# Substitutions in a nanobody designed against a Salmonella enterica DUF4430 domain-containing protein

The starting design was a 123-residue nanobody modelled against a DUF4430 domain-containing protein from Salmonella enterica, with its CDR2 and adjoining framework lying alongside a target strand. All structures, and all gains, losses and unchanged outcomes, were computed rather than measured.

Target sequence: MKRATVIVLIFLFIGKCNGTQFNDIYKVCNIEHINNIEIIYYPVYINTYTAMSDKELQLRYIYKLEIINIRESPEYGEILKMLNIKYVNGNKKSDIRWGVRISSEDNKFCQLYFDGFGKYGKINDTNVSFEKNNIIEWVRKKAPLFVEYDNLLSG

Starting nanobody sequence: DVQLVESGGGLVQPGGSLRLSCAASGFNFSLKDMGWFRQAPGKEREFIGGIGGKGLIRYYAVSVKGRFTISRDNSKNTLYLQMNSLRPEDTAVYYCAALLRPRSPGDLDYIYWGQGTLVTVSS

Computed backbone of the complex, before any changes:
């Protein structure tokens, strides 16, 4: 009886090897045929009275970033690695500050929204919690004037 | 020494177009993010937009609403700003900027500035 309980507890610890904590954005977003990425941003340091929704972000974004000619870019592989996003369905209501539109050659697109930390948001109208989302870090590395200029000037 | 020299400013009527240039020297231009800023009289300097070193990533403040286009020619070490549908509120000194990353941990990023070129949009 006690040995069976220990075996069950051991299996629960080993159960993490199942690796079922995330969904594959590549299939949902048809990422293999990406043509353009558009990113809109409302800076987190600008205080809003209420949490910003995805619809409000579309009306009020302050900055827009474009990544063009993605398939012809030597950075194509790095862009695909950035889009290796892990998430689970469901989230807390969140203050949306980022919007990412991934467009394919055939005019299909995938729309992401997330908070200022890349943790909670939406993928194609589905509420999600991001386990891994490297978009903000990638933008900070590749377009530092997009993010860091605001910080430098607000100091 | 880093040098950024803007040119192409002038007087233009509302609805007109103007192309600014920024000649860069003293650093590896193709490896650096470049940007355009402006400062209207009595106002703080405003970010307009930037462009990545290879020109594949471009970003803009919403204030220019797709009226402005940033580009670069790495063979000429030159940054450009194409300004269309100009309005009186676009009147400002326009500055070219380069972001130079520090090599040492803990150091702050530098933004190097040009001397500016005046754009006046007036009837």
């Amino acid at each position: 009886m006690k040995r069976a309980t220990v075996i069950v507890l051991i299996f629960l610890f080993i159960g993490k090897c199942n690796g079922t904590q995330f969904n594959d954005i590549y299939k949902v977003c048809n990422i293999e045929h990406i043509n353009n990425i558009e990113i809109i941003y409302y800076p987190v340091y600008i205080n809003t009275y209420t949490a910003m929704s995805d619809k409000e972000l579309q009306l009020r974004y302050i900055y827009k970033l474009e990544i063009i000619n993605i398939r012809e870019s030597p950075e194509y592989g790095e862009i695909l690695k950035m889009l290796n996003i892990k998430y689970v369905n469901g989230n807390k209501k969140s203050d949306i500050r980022w919007g990412v539109r991934i467009s394919s050659e055939d005019n299909k697109f995938c729309q992401l929204y997330f908070d200022g930390f890349g943790k909670y948001g939406k993928i194609n109208d589905t509420n999600v919690s991001f386990e891994k989302n490297n978009i903000i870090e990638w933008v900070r590395k590749k377009a530092p004037l997009f993010v860091e200029y605001d910080n430098l000037l607000s100091g | 020494d880093v040098q950024l020299v803007e040119s192409g400013g002038g007087l233009v009527q509302p609805g007109g177009s103007l192309r600014l240039s920024c000649a860069a020297s003293g650093f590896n231009f193709s490896l650096k993010d470049m940007g355009w800023f402006r400062q209207a009289p009595g106002k703080e300097r405003e970010f307009i937009g930037g462009i990545g070193g290879k020109g594949l990533i471009r970003y803009y403040a919403v204030s220019v609403k797709g009226r402005f286009t940033i580009s670069r020619d790495n063979s000429k070490n030159t940054l450009y700003l194409q300004m269309n549908s100009l309005r009186p509120e676009d009147t400002a000194v326009y500055y070219c900027a380069a972001l130079l990353r520090p090599r040492s941990p803990g150091d702050l990023d530098y933004i190097y500035w040009g001397q500016g070129t005046l754009v006046t949009v007036s009837s």

Numbering is sequential along each chain and follows no antibody scheme. Binder Leu56, Arg58, Tyr60 and Val62 formed backbone hydrogen bonds with target Ile68, Glu66, Lys64 and Ile62, respectively. Between these, binder Ile57 and Tyr59 lay against a hydrophobic surface that included target Leu65, Trp138, Leu145 and Phe146. Framework Phe37 and Phe47 met target Tyr149, while CDR3 reached target Pro144, Leu145 and Leu152. All substitutions were in the binder.

## 1. L56H/R58I/R101G

L56H/R58I/R101G was predicted to boost binding over the starting design. In CDR2, His56 kept the leucine's contacts, added a side-chain hydrogen bond to the backbone of target Ile68 and reached target Glu72. Binder Ile58 retained its backbone pairing but traded a salt bridge with target Glu66 for nonpolar contact with Ile68. In CDR3, Gly101 gave up contact with target Pro144. The new hydrogen bond may have helped, although no substitution was isolated. This mutant became the running best.

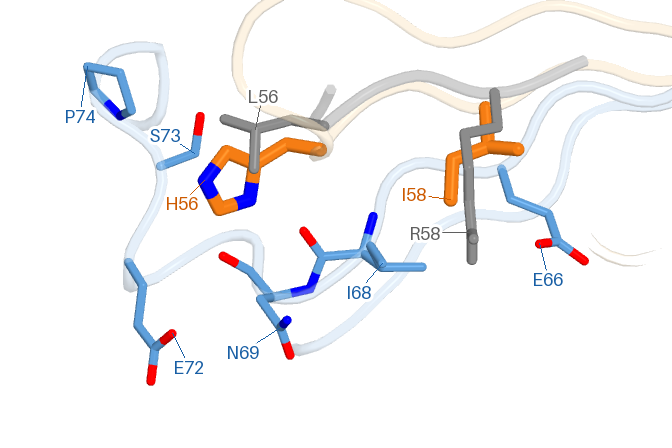
L56H and R58I near target Glu66, Ile68 and Glu72, with old side chains gray, new ones orange and target residues blue. The close-ups each come from a single predicted structure, whose polar contacts are dashed; the text goes by what most predictions agree on, which may be fewer bonds.

## 2. G35F/H56A/L99Y

G35F/H56A/L99Y was a much poorer predicted binder than the running best and could not be placed reliably on the target. Alanine cannot make the side-chain hydrogen bond of binder His56. Aromatic rings replacing CDR1 Gly35, which had no stable contact, and CDR3 Leu99, which met target Pro144, may also have caused crowding.

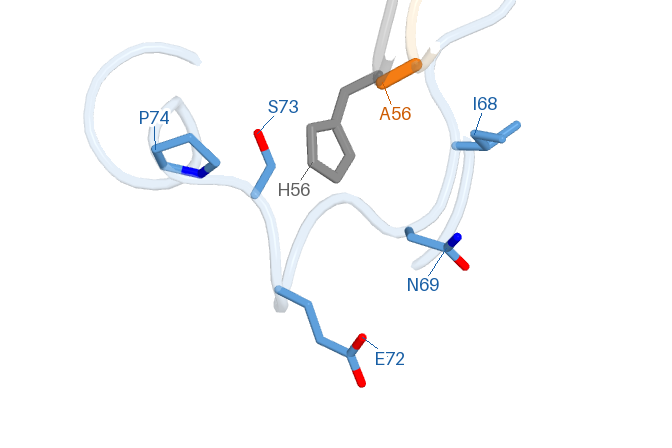
H56A beside target Ile68, Glu72 and Ser73.

## 3. I58P/R103G/I111L

I58P/R103G/I111L was predicted to diminish binding sharply, and its bound position was uncertain. Proline lacks a backbone amide hydrogen, so it plausibly disrupted the pairing of binder position 58 with target Glu66. The CDR3 residues had less to lose directly: Arg103 made no lasting contact, and Ile111 only grazed target Leu145.

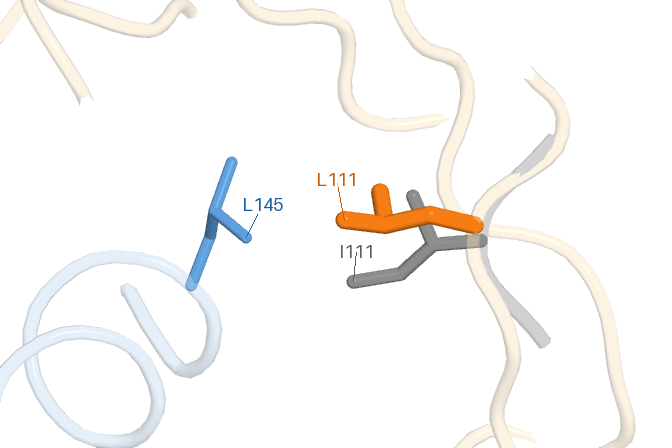
I111L near target Leu145, with the mutant superimposed on the earlier design's pose.

## 4. H56T/I58W/S104K

Predicted binding fell steeply with H56T/I58W/S104K, and no dependable complex emerged. Both CDR2 side chains that had engaged target Ile68 were replaced, as was CDR3 Ser104, which had brushed target Glu148. Threonine may have been too short, or tryptophan too bulky, to preserve the fit.

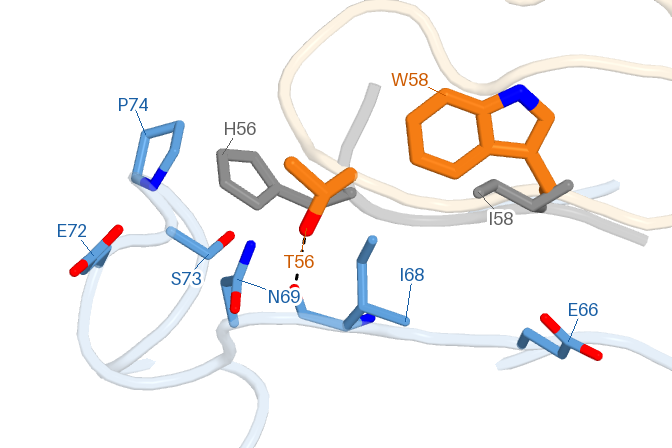
H56T and I58W alongside target Glu66, Ile68 and Ser73.

## 5. D33M/R103S/L108G

D33M/R103S/L108G gave a far poorer predicted binder, with no well-defined placement. CDR1 Asp33 had sat at the fringe of target Lys142 and Pro144, and CDR3 Leu108 had rested against target Leu152. Losing either the negative charge near the lysine or the hydrophobic contact could have contributed.

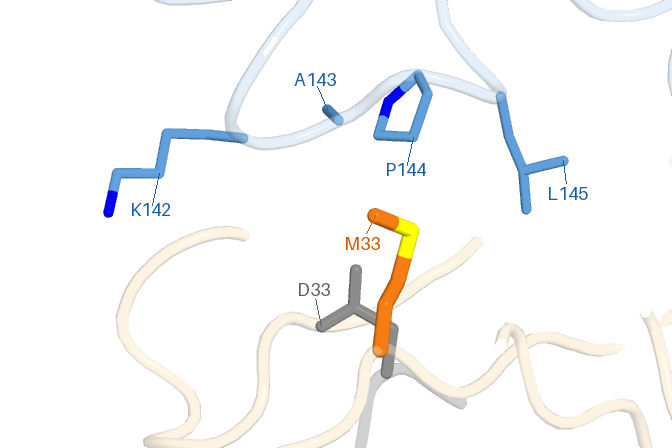
D33M near target Lys142 and Pro144.

## 6. I58W/R103N

The pair I58W/R103N was predicted to diminish binding greatly. As in mutant 4, replacing binder Ile58 with tryptophan accompanied an unreliable complex, suggesting that the large ring suited the site beside target Ile68 poorly. An indirect effect of the CDR3 substitution could not be excluded.

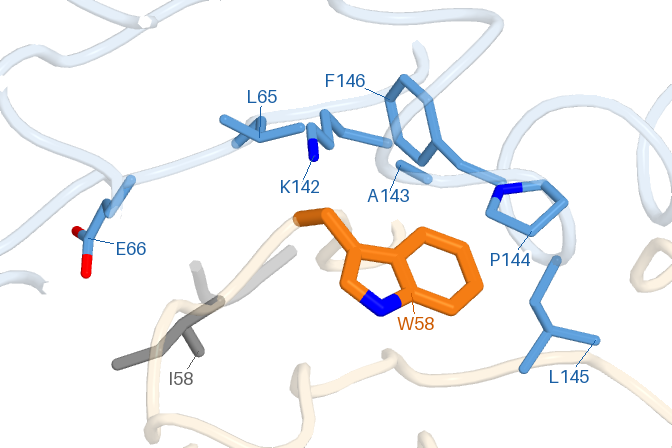
I58W overlaid on the earlier design's pose, with target Leu65, Glu66 and Lys142 to Phe146.

## 7. H56R/R103N/S104K

H56R/R103N/S104K was a much poorer predicted binder, and its contacts could not be assigned. Of the replaced residues, only binder His56 had substantial target contacts, and a long, charged arginine may not have reproduced its fit against the target loop. Both CDR3 substitutions had also appeared in other strongly disfavored mutants, leaving the cause open.

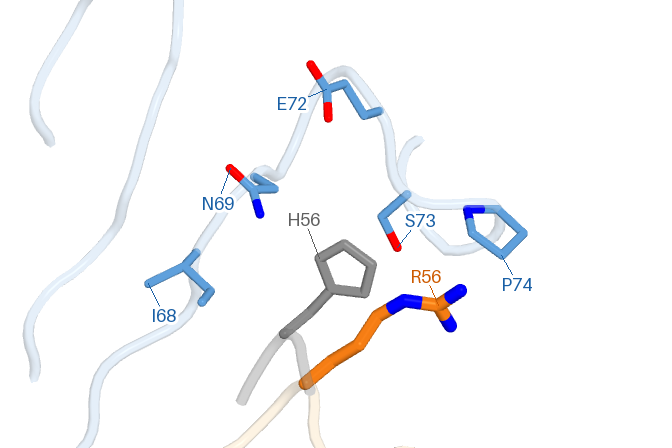
H56R beside target Ile68, Asn69 and Glu72.

## 8. H56M/I58H/R103F

H56M/I58H/R103F was predicted to diminish binding. Backbone pairing survived, but binder Met56 lost the side-chain hydrogen bond to target Ile68 and the contact with Glu72. Binder His58 leaned on target Glu66 instead of Ile68, and binder Phe103 found no stable partner. The CDR2 side chains thus appeared to matter even with the pairing intact.

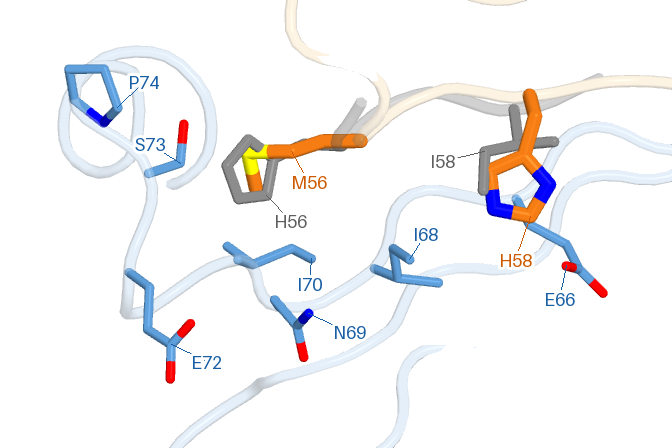
H56M and I58H near target Glu66, Ile68 and Ser73.

## 9. G35W/G55W/L99V

With G35W/G55W/L99V, predicted binding dropped markedly and no trustworthy arrangement was found. Tryptophan replaced two binder glycines that had little or no target contact, possibly straining the nanobody's own fold. Valine also shortened the CDR3 side chain that had reached target Pro144.

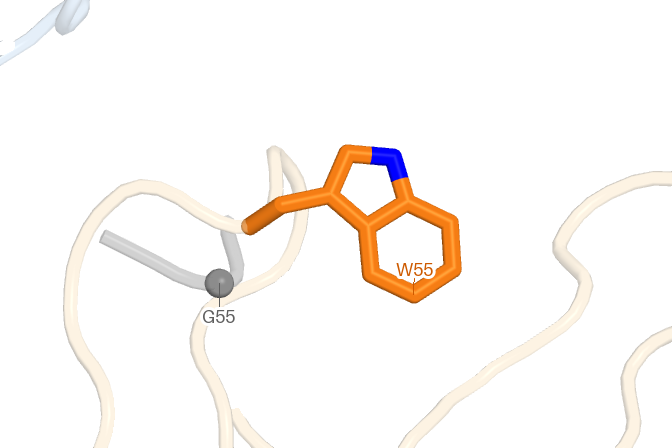
G55W, with no target residue close enough to be drawn.

## 10. D33S/S104L/I111R

D33S/S104L/I111R was a poorer predicted binder. Binder Arg111 formed a salt bridge with target Glu148 in place of a glancing contact with Leu145, while binder positions 33 and 104 lost their marginal contacts. The new charge pair was apparently insufficient to offset the other changes.

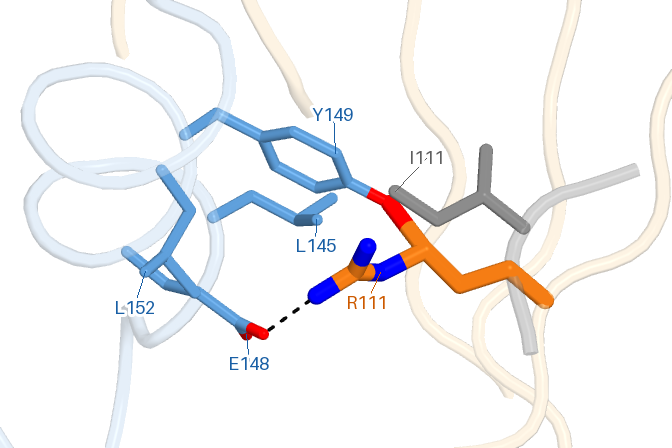
I111R among target Leu145, Glu148, Tyr149 and Leu152.

## 11. I58R/R103L

I58R/R103L left predicted binding essentially unchanged and was not carried forward. Binder Arg58 recovered the salt bridge with target Glu66 at the expense of contact with Ile68, and binder Leu103 met target Glu148. Arginine and isoleucine may be comparable options at position 58, unless the two substitutions offset each other.

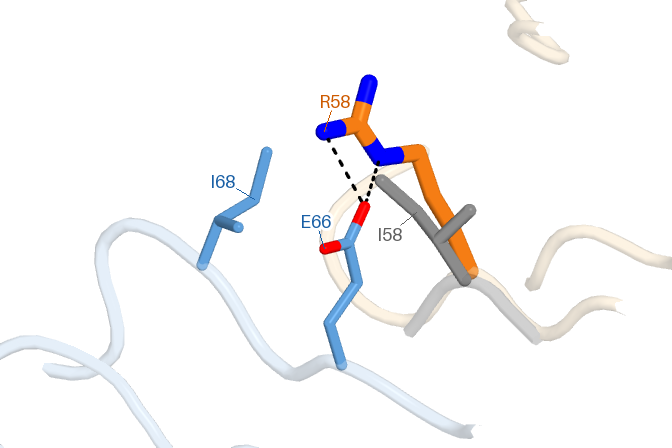
I58R beside target Glu66 and Ile68.

## 12. G35Y/I57T

G35Y/I57T was predicted to diminish binding severely, leaving the orientation unresolved. Binder Ile57 had contacted target Leu65 and Trp138, a hydrophobic patch probably less suited to the smaller, polar threonine. An aromatic residue at binder position 35 was also a plausible cause, as in mutants 2 and 9.

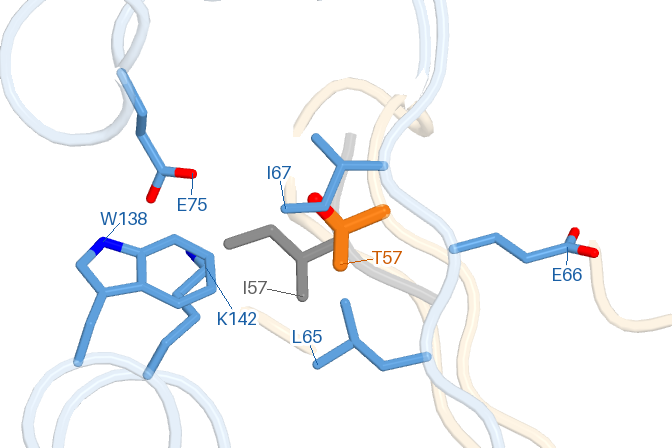
I57T near target Leu65, Ile67 and Trp138.

## 13. D33A/R103Y/I111L

D33A/R103Y/I111L yielded a poorer predicted binder. Binder Tyr103 gained contact with target Pro144 and Glu148, binder Leu111 settled against target Leu145, and binder Ile57 reached target Lys142. These gains did not explain the decline, which might instead reflect the removal of binder Asp33 and its light contacts.

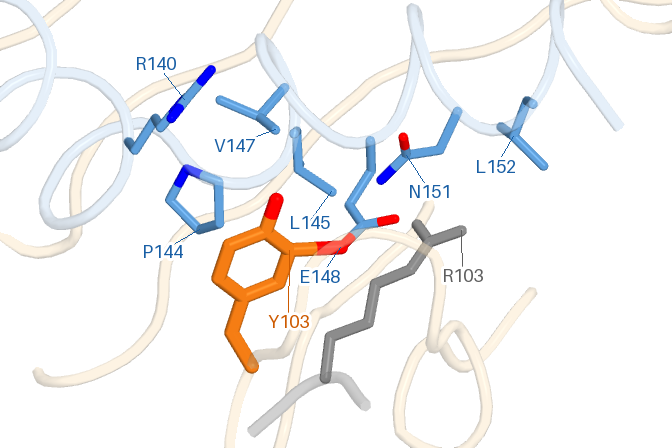
R103Y near target Pro144 and Glu148.

## 14. D33T/I58R/R103S

Binding was predicted to diminish with D33T/I58R/R103S. Binder Arg58 again formed a salt bridge with target Glu66, and binder Lys54 met target Pro74. Binder Thr33 only skimmed target Lys142, and position 103 stayed unengaged. Since I58R was tolerated in mutant 11, the other substitutions were the likelier causes.

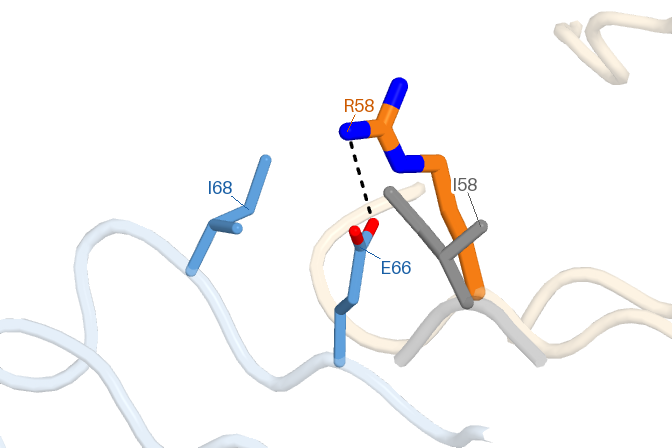
I58R with target Glu66 and Ile68.

## 15. G53P/P102S/G106L

G53P/P102S/G106L was a better predicted binder and became the running best. None of the new residues held a target contact, and binder position 106 lost a faint one with target Glu148. Elsewhere, binder Asp33 engaged target Pro144 more fully, and binder Ile57 gained target Lys142. The benefit was probably indirect, perhaps through a stiffer CDR2 or a reshaped CDR3.

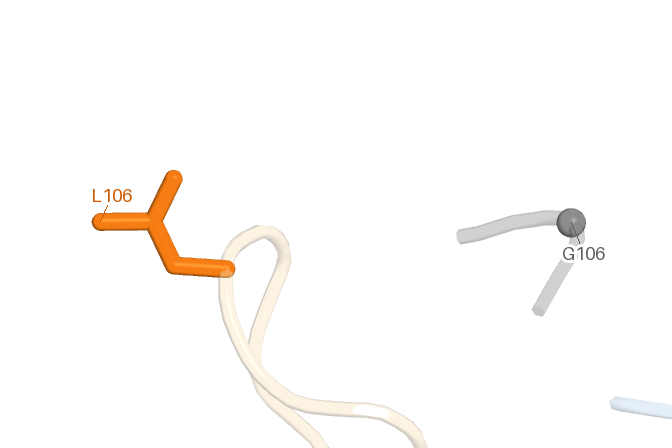
G106L, with the old binder superimposed on the new pose and no target residue near enough to be drawn.

## 16. D33E/L99F

D33E/L99F was predicted to diminish binding relative to the new running best. Binder Glu33 kept only a slight contact with target Pro144, while binder Phe99 retained target Leu145 but lost Pro144. Both substitutions preserved chemical character while adding size, suggesting limited tolerance for larger side chains around this proline.

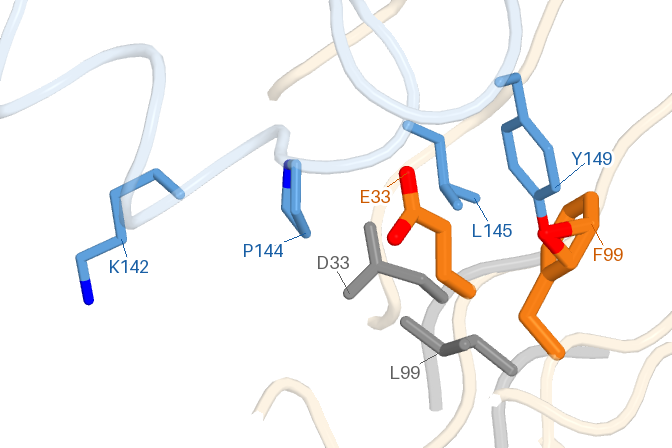
L99F and D33E around target Lys142, Pro144 and Leu145.

## 17. K54S/D109E

K54S/D109E was predicted to boost binding and was carried forward. In CDR2, Lys54 had only brushed target Pro74, whereas the short serine sat against it and hydrogen-bonded to target Glu75. Binder Ile57 also gained contact with Glu75, and binder Phe47 exchanged target Leu145 for Tyr63. CDR3 position 109 had no stable contact before or after, so K54S offered the more direct explanation, although it was not tested alone.

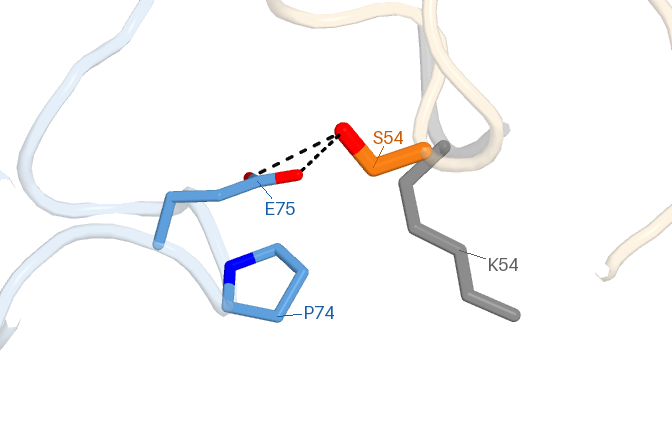
K54S beside target Pro74 and Glu75.

## The resulting design and the target's preferences

Mutant 17 was the best design overall, combining G53P/K54S/L56H/R58I/R101G/P102S/G106L/D109E. It was a far better predicted binder than the starting design, and its interface was modelled with moderate confidence.

Final nanobody sequence: DVQLVESGGGLVQPGGSLRLSCAASGFNFSLKDMGWFRQAPGKEREFIGGIGPSGHIIYYAVSVKGRFTISRDNSKNTLYLQMNSLRPEDTAVYYCAALLGSRSPLDLEYIYWGQGTLVTVSS

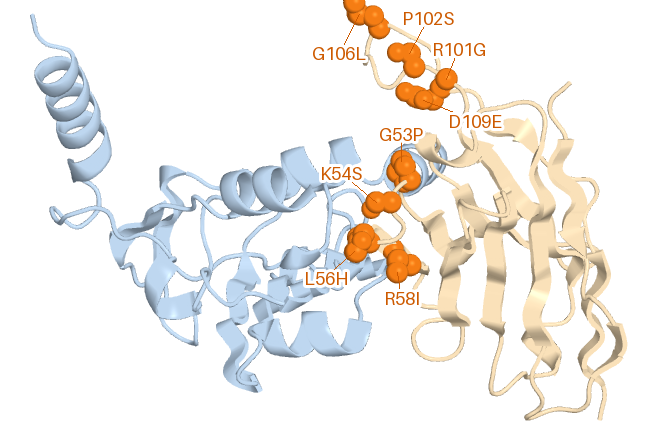
The whole final complex, with the target pale blue, the binder pale orange and side chains that differ from the start as orange spheres.

The predictions favored a binder whose backbone at positions 56, 58, 60 and 62 paired with the target from Ile62 to Ile68. Toward the adjoining target loop, they favored compact hydrogen-bonding side chains, binder Ser54 and His56, with isoleucine or possibly arginine at position 58. Hydrophobic and aromatic residues carried much of the rest: binder Ile57 and Tyr59 over target Leu65 and its neighbours, binder Phe37 and Phe47 against target Tyr149, and binder Leu99 and Ile111 against target Leu145. Aspartate was preferred at binder position 33, beside target Pro144, as every mutant that replaced it was a poorer predicted binder.

Because substitutions were always combined, these individual preferences remain inferences. With that caveat, the predictions argued against aromatic residues at binder position 35, proline or tryptophan at 58, and replacement of His56, Ile57 or Leu99. They also gave no support for seeking contacts with target Glu148 at the expense of the established interface.